The target is endoribonuclease YbeY from Burkholderiales.

Target sequence: MAGNKANQVANMAGKKRRTAAKGAFLELTLRMVGRDESQALNKQFRGKDSPTNVLTFGYEPLPEAVADLVFCLPVLTHEALQQNKSVGDHFLHMAIHGALHALGFDHQTEPEALVMEDLERALLARLGIPDPYAIGQAVAN

Starting nanobody, numbered sequentially along the chain: QVQLQESGGGLVQPGGSLRLSCAASGTIRNSIYLGWYRQAPGKERELVASIPVFGSPKYAESVEGRFTISRDNVKNTLYLQMNSLKPEDTAMYYCRDINRDSWGQGTQVTVSS

Modelled complex:
């Protein structure tokens, strides 16, 4: 069951948007913020008084899903440096991570985390980006 | 534990304006998706406007250009500014925390001469 759901989401997330009449799509708005704004949002909506790499705000579910992803550039830059990867690769990983959250995926249990990580690897591989879980700690919210 | 309370309804002539308010007892500021709904007698409850954390609010076609939804996280209040009111806007208006599926008790808006 989890594999089938993950495969469906991976296909949609890895492809250009289809026409609304034929299938499902995800509309994302990506925002870049600094540490202070990230911290304020994380405190307001998650109860955590610290900046974080990405926050997901899901508004509409599938089949016409709508969400905002809010990235903290200083946190992303620091994480990319610590993991010896480009900021661009790290950003794309976090964007895919946030998109999967917007589609209803989670990582609260180990089985959920493995499913989500497998999807992330598959999607990143299609973009030519190395497996982020092979060489360093995954950073997720 | 969100308690939502609408106010600002009343009787108004066609072409008039009203401003509805929705106060919350503590958690509206951490609500990610808020909206106003209305229900006219004998009809189903319908979405009037909704507002996300960022970006543009969305409006029902029948009210676009006349109504404006806004939120004030400092005052913990959701608003609906209603201009150029018409008799067909007559309804009970409800605020809703859409993600938590929490509703207020409603405030009546009556547009008649």
């Amino acid at each position: 069951m989890a594999g089938n759901k993950a495969n469906q989401v991976a296909n949609m997330a890895g492809k250009k948007r289809r026409t609304a009449a034929k299938g499902a799509f995800l509309e994302l708005t990506l925002r870049m913020v600094g540490r202070d704004e990230s911290q304020a949002l994380n405190k307001q909506f998650r109860g955590k008084d610290s900046p974080t790499n990405v926050l997901t705000f899901g508004y509409e579910p599938l089949p016409e899903a709508v969400a905002d992803l809010v990235f903290c550039l200083p946190v992303l830059t620091h994480e990319a440096l610590q993991q010896n990867k480009s900021v661009g690769d790290h950003f794309l990983h976090m964007a895919i991570h946030g998109a999967l959250h917007a589609l209803g995926f989670d990582h609260q249990t180990e089985p959920e985390a493995l499913v989500m990580e497998d999807l992330e690897r598959a999607l990143l591989a299609r973009l030519g980006i190395p497996d982020p879980y092979a060489i360093g700690q995954a950073v997720a919210n | 534990q969100v308690q939502l309370q609408e106010s600002g309804g009343g009787l108004v002539q066609p072409g008039g304006s009203l401003r509805l308010s929705c106060a919350a007892s503590g958690t509206i500021r951490n609500s990610i998706y808020l909206g106003w709904y209305r229900q006219a007698p004998g009809k189903e409850r319908e979405l009037v406007a909704s507002i996300p954390v960022f970006g543009s609010p969305k409006y029902a076609e029948s009210v676009e250009g006349r109504f404006t939804i806004s939120r004030d996280n400092v005052k913990n209040t959701l608003y609906l500014q209603m201009n150029s009111l018409k008799p067909e806007d007559t309804a009970m208006y409800y605020c809703r925390d859409i993600n938590r599926d929490s509703w207020g008790q409603g405030t009546q808006v009556t547009v008649s001469s």

All structures and binding outcomes described here are computed, and none has been measured.

The first mutant carries N99T in the binder's CDR3, and predicted affinity is essentially unchanged. Asn99 only grazes the target's Gly58, and threonine finds no steady partner, so there seems to be little to lose. Binder Ile32 picks up contact with target Tyr59, without evident benefit. The starting design remains the parent sequence.

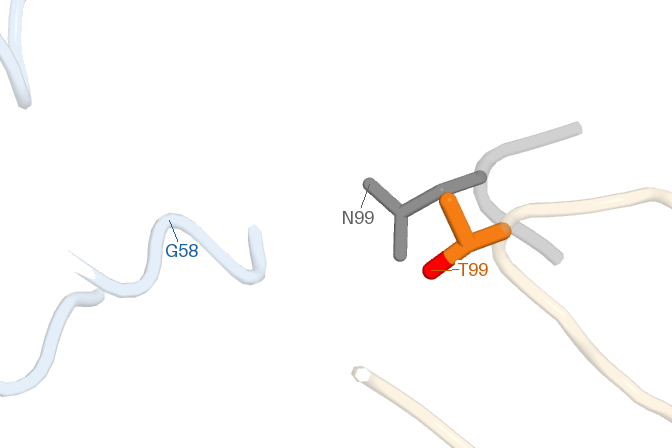
N99T beside target Gly58, with the old side chain in gray, the new one in orange and target residues in blue. The close-ups each come from a single predicted structure, whose polar contacts are dashed; only those that persist from model to model count as bonds in the text.

With N30S in CDR1, predicted affinity increases. Asn30 rests against target Phe45. Serine keeps that contact and also lies against Gln44, hydrogen bonding to it both backbone to backbone and through a side chain. Binder Arg29 gains contact with target Phe45 and Arg46, while binder Ile32 trades Phe45 for Tyr59. The smaller residue probably lets the loop settle closer to this target helix. The edit joins the parent sequence.

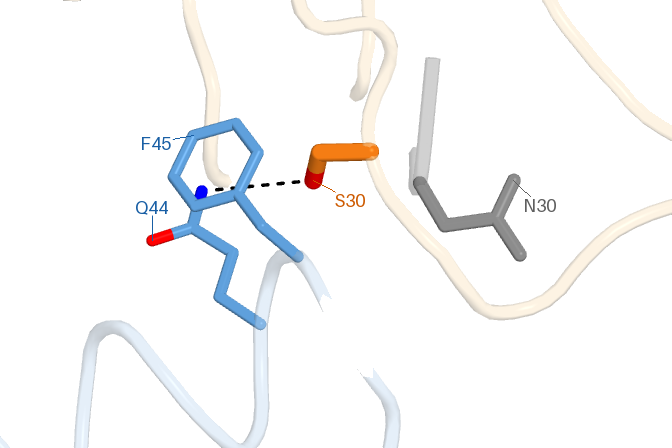
N30S with target Gln44 and Phe45.

P52G, in CDR2, also increases predicted affinity and is kept. Proline sits against target Tyr59, which glycine hardly reaches, so the contacts alone do not explain the gain. Glycine allows backbone angles that proline forbids, and may help the neighboring binder residues Val53 and Phe54 fit the target.

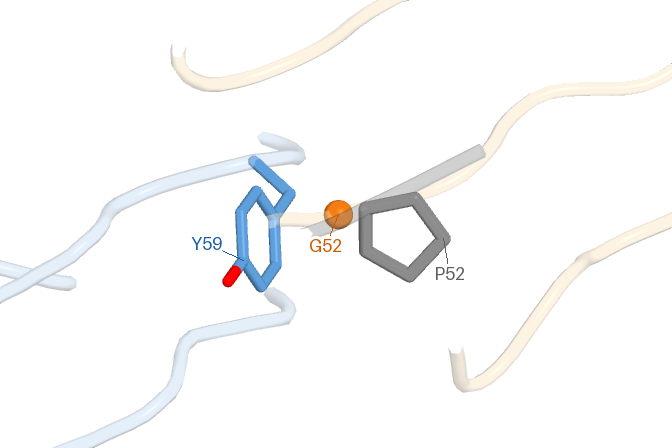
P52G with target Tyr59.

The CDR1 edit Y33R decreases predicted affinity sharply. Tyr33 lies against target Tyr59 and Glu60 and hydrogen bonds to the latter. Arginine still contacts Tyr59 and forms a salt bridge with Glu60, but no longer packs against that glutamate, and binder Asn99 loses the hydrogen bond it now makes to the backbone of target Gly58. A charge pair apparently cannot make up for the flat, rigid ring. Tyr33 stays.

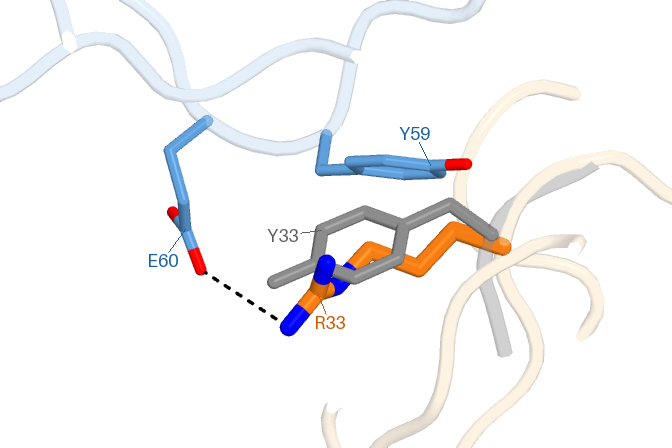
Y33R with target Tyr59 and Glu60.

Predicted affinity holds level with R29Q in CDR1. Both side chains lie along target Phe45, Arg46 and Gly47, and glutamine adds a hydrogen bond to the Arg46 backbone. The positive charge seems dispensable here, and the extra bond brings no clear gain. The parent sequence keeps Arg29.

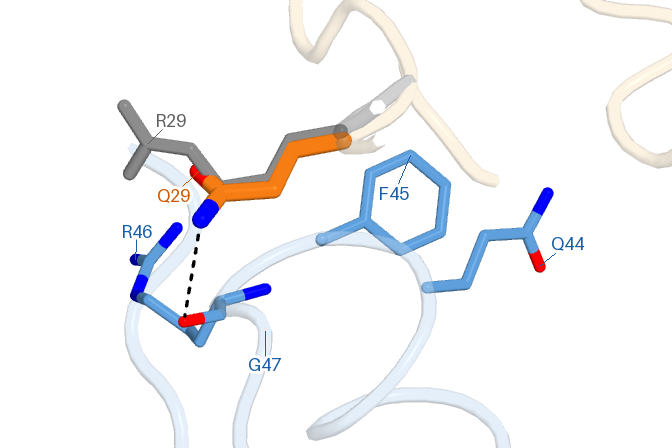
R29Q with target Gln44, Phe45, Arg46 and Gly47.

For I32T, also in CDR1, predicted affinity decreases. Isoleucine nestles against the target's Phe57 and Tyr59 rings. Threonine contacts Phe45 and Phe57 instead, and the bond from binder Asn99 to target Gly58 disappears. A shorter, polar side chain is probably a poorer match for this aromatic surface, and the edit is dropped.

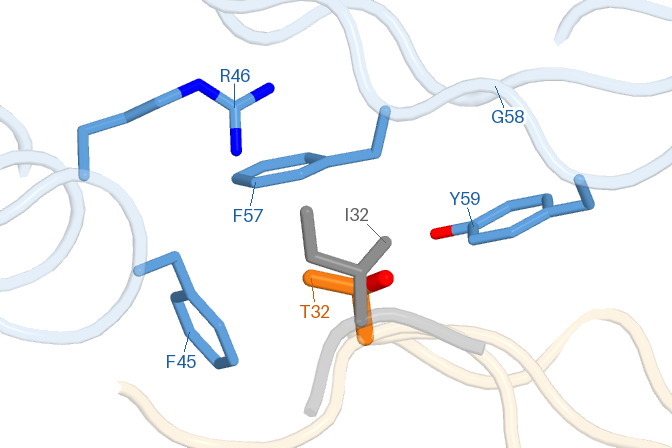
I32T with target Phe45, Arg46, Phe57, Gly58 and Tyr59.

F54Q in CDR2 brings a large decrease in predicted affinity. Phe54 sits among the target's Leu41, Phe57 and Val70, with Arg31 and Asp68 alongside. The glutamine mutant cannot be placed on the target with confidence, so its contacts are unknown. The likely cost is the loss of a large nonpolar ring from a partly hydrophobic pocket. Phe54 is retained.

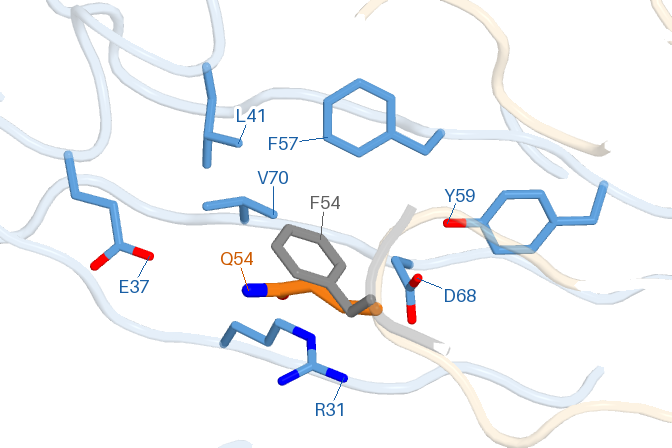
F54Q laid onto the parent's pose, with target Arg31, Glu37, Leu41, Phe57, Tyr59, Asp68 and Val70.

With S31I in CDR1, predicted affinity decreases steeply. Serine and isoleucine both merely brush target Phe45, but their neighbors change. Binder Arg29 loses its packing against target Phe45 and Arg46, and binder Ser30 loses its backbone bond to target Gln44, although Ile32 regains Phe45. The bulky, branched side chain may distort the loop. The parent sequence keeps Ser31.

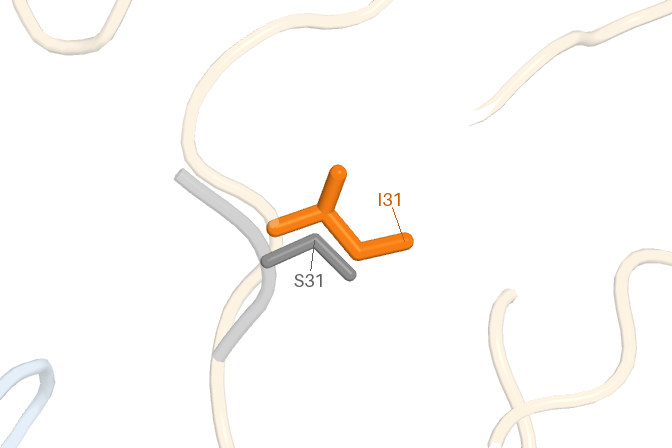
S31I, with no target residue close enough to be drawn.

The next mutant combines I28K in CDR1 with S56R in CDR2, and predicted affinity increases. Binder position 28 stays at the fringe of target Gln44 with either residue. Ser56 scarcely reaches target Arg31, whereas Arg56 lies against target Thr29 and forms a salt bridge with Asp68. That bridge is a plausible source of the gain, but neither edit is tested alone. Both enter the parent sequence.

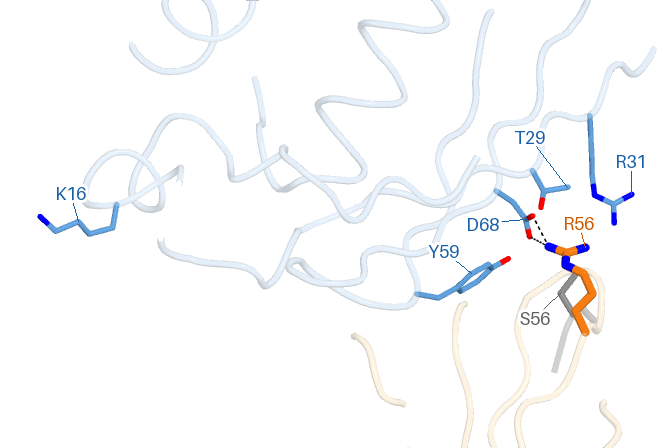
S56R with target Lys16, Thr29, Arg31, Tyr59 and Asp68.

Pairing R29Q in CDR1 with N99K in CDR3 leaves predicted affinity about where it was. Gln29 covers the same target residues as arginine, Phase45 through Gly47, and Lys99 preserves the hydrogen bond to the backbone of target Gly58. The interface is much the same, and neither edit is carried forward.

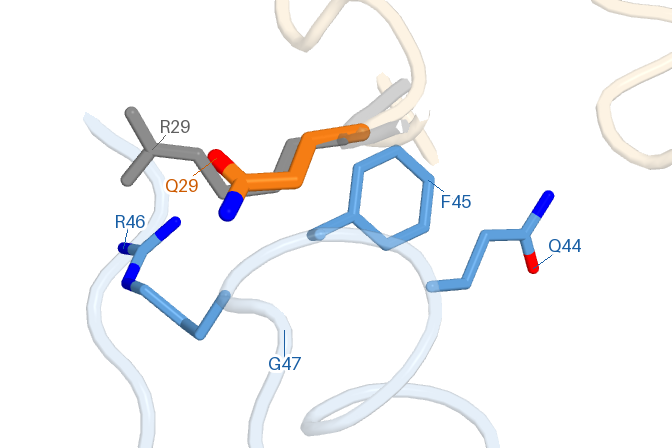
R29Q with target Gln44, Phe45, Arg46 and Gly47.

Two CDR1 edits, R29I and I32V, together cause a large decrease in predicted affinity. In the parent sequence, Arg29 runs along target Phe45, Arg46 and Gly47, and Ile32 meets target Phe57 and Tyr59. The mutant yields no reliable binding geometry. Branching at 29 could disturb the loop, and valine at 32 could leave a gap, but their effects cannot be separated. Both are discarded.

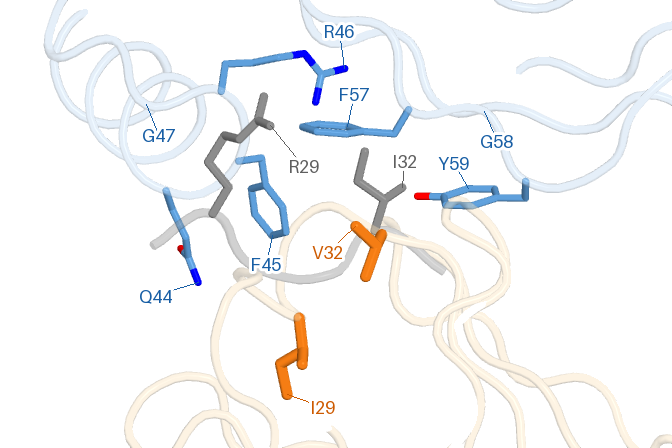
R29I and I32V laid onto the parent's pose, with target Gln44, Phe45, Arg46, Gly47, Phe57, Gly58 and Tyr59.

Predicted affinity decreases greatly with F54H in CDR2. Histidine stays against target Arg31 and hydrogen bonds to it and to Asp68, the latter through backbone. It gives up phenylalanine's contacts with Leu41, Phe57 and Val70. Taken with F54Q, this suggests that the pocket needs hydrophobic bulk that a polar residue, even an aromatic one, does not supply. Phe54 stays.

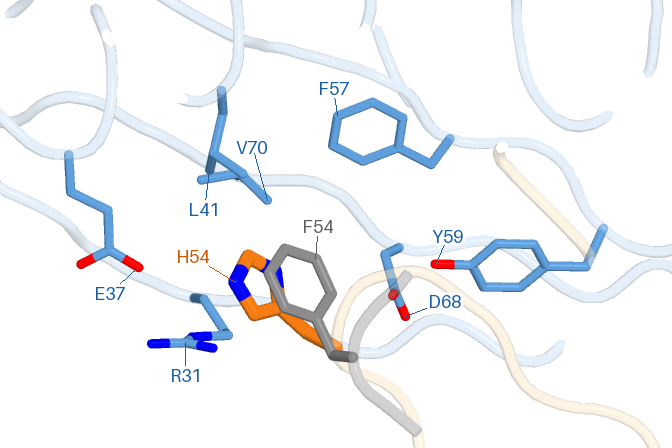
F54H with target Arg31, Glu37, Leu41, Phe57, Tyr59, Asp68 and Val70.

A mutant with Y33Q in CDR1 and K58I in CDR2 shows a steep decrease in predicted affinity. Gln33 contacts target Tyr59 and bonds to its backbone, but lacks tyrosine's hold on Glu60. Ile58 cannot replace lysine's salt bridge to that glutamate, and only skims it and target Lys5. Losing both links to Glu60 probably matters, though each edit's share is unknown. The parent sequence stands.

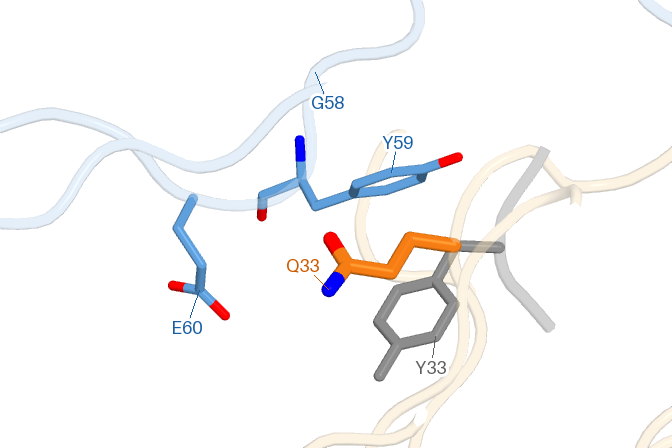
Y33Q with target Gly58, Tyr59 and Glu60.

R29Q, tried alone on the current parent sequence, again makes no clear difference to predicted affinity. Glutamine keeps contact with target Phe45 and Arg46 while slipping away from Gly47, which suggests that the Gly47 contact adds little. Arg29 remains.

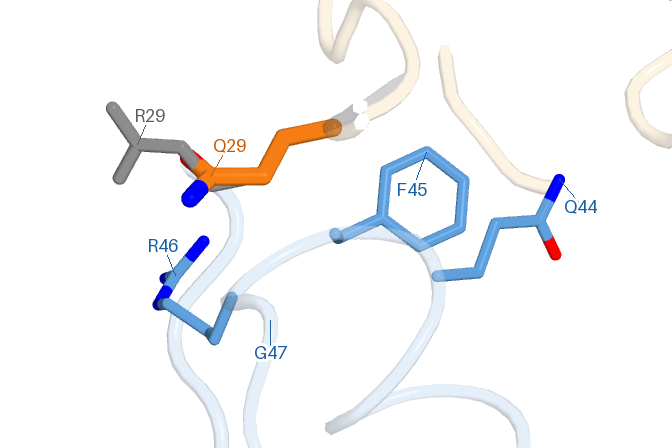
R29Q with target Gln44, Phe45, Arg46 and Gly47.

When R56L and K58N are combined in CDR2, predicted affinity decreases. Arg56 pairs with target Asp68 and rests against Thr29, while leucine only grazes them. Asn58 has no lasting contact in place of lysine's bridge to target Glu60. Removing both charge pairs likely explains the decline, without showing which matters more. Neither edit is kept.

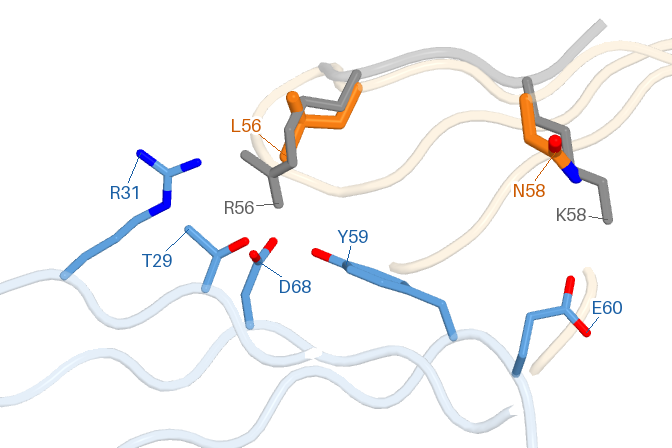
R56L and K58N with target Thr29, Arg31, Tyr59, Glu60 and Asp68.

The best design overall carries I28K, N30S, P52G and S56R. Its predicted affinity is far higher than that of the starting nanobody, and its interface is modelled with confidence.

Final sequence: QVQLQESGGGLVQPGGSLRLSCAASGTKRSSIYLGWYRQAPGKERELVASIGVFGRPKYAESVEGRFTISRDNVKNTLYLQMNSLKPEDTAMYYCRDINRDSWGQGTQVTVSS

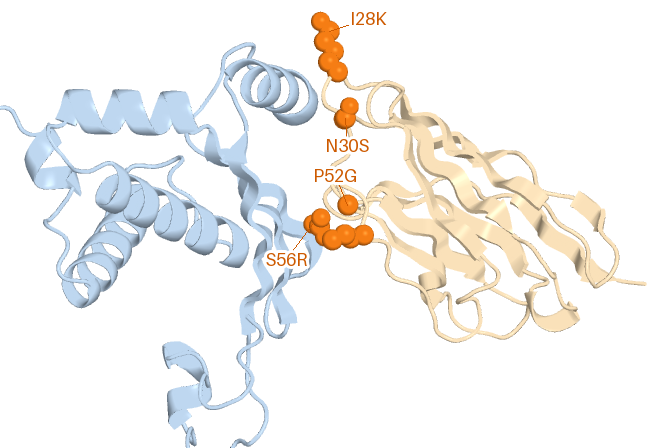
The final complex, with the target in pale blue, the binder in pale orange and side chains that differ from the start as orange spheres.

The predictions favor a binder that covers this target's hydrophobic patch with nonpolar side chains. Binder Phe54 fills the pocket at target Leu41, Phe57 and Val70, Ile32 meets Phe57 and Tyr59, and Tyr33 spans Tyr59 and Glu60. Binder Val53, never varied, contacts target Phe45 and Phe57 and bonds to Tyr59 through its backbone.

Around that core, the models prefer small residues in the binder's loops: Ser30 to bond with target Gln44, Ser31 beside it, and glycine at 52. Positive side chains at binder positions 56 and 58 appear to suit target Asp68 and Glu60, although that evidence comes from paired edits. Binder position 29 accepts arginine or glutamine, and 99 tolerates the polar residues tried. The changes to avoid are polar replacements at binder positions 32 and 54, arginine in place of Tyr33, branched bulk at 31, the pairing of R29I with I32V, and combinations that strip the target's acidic residues of their partners.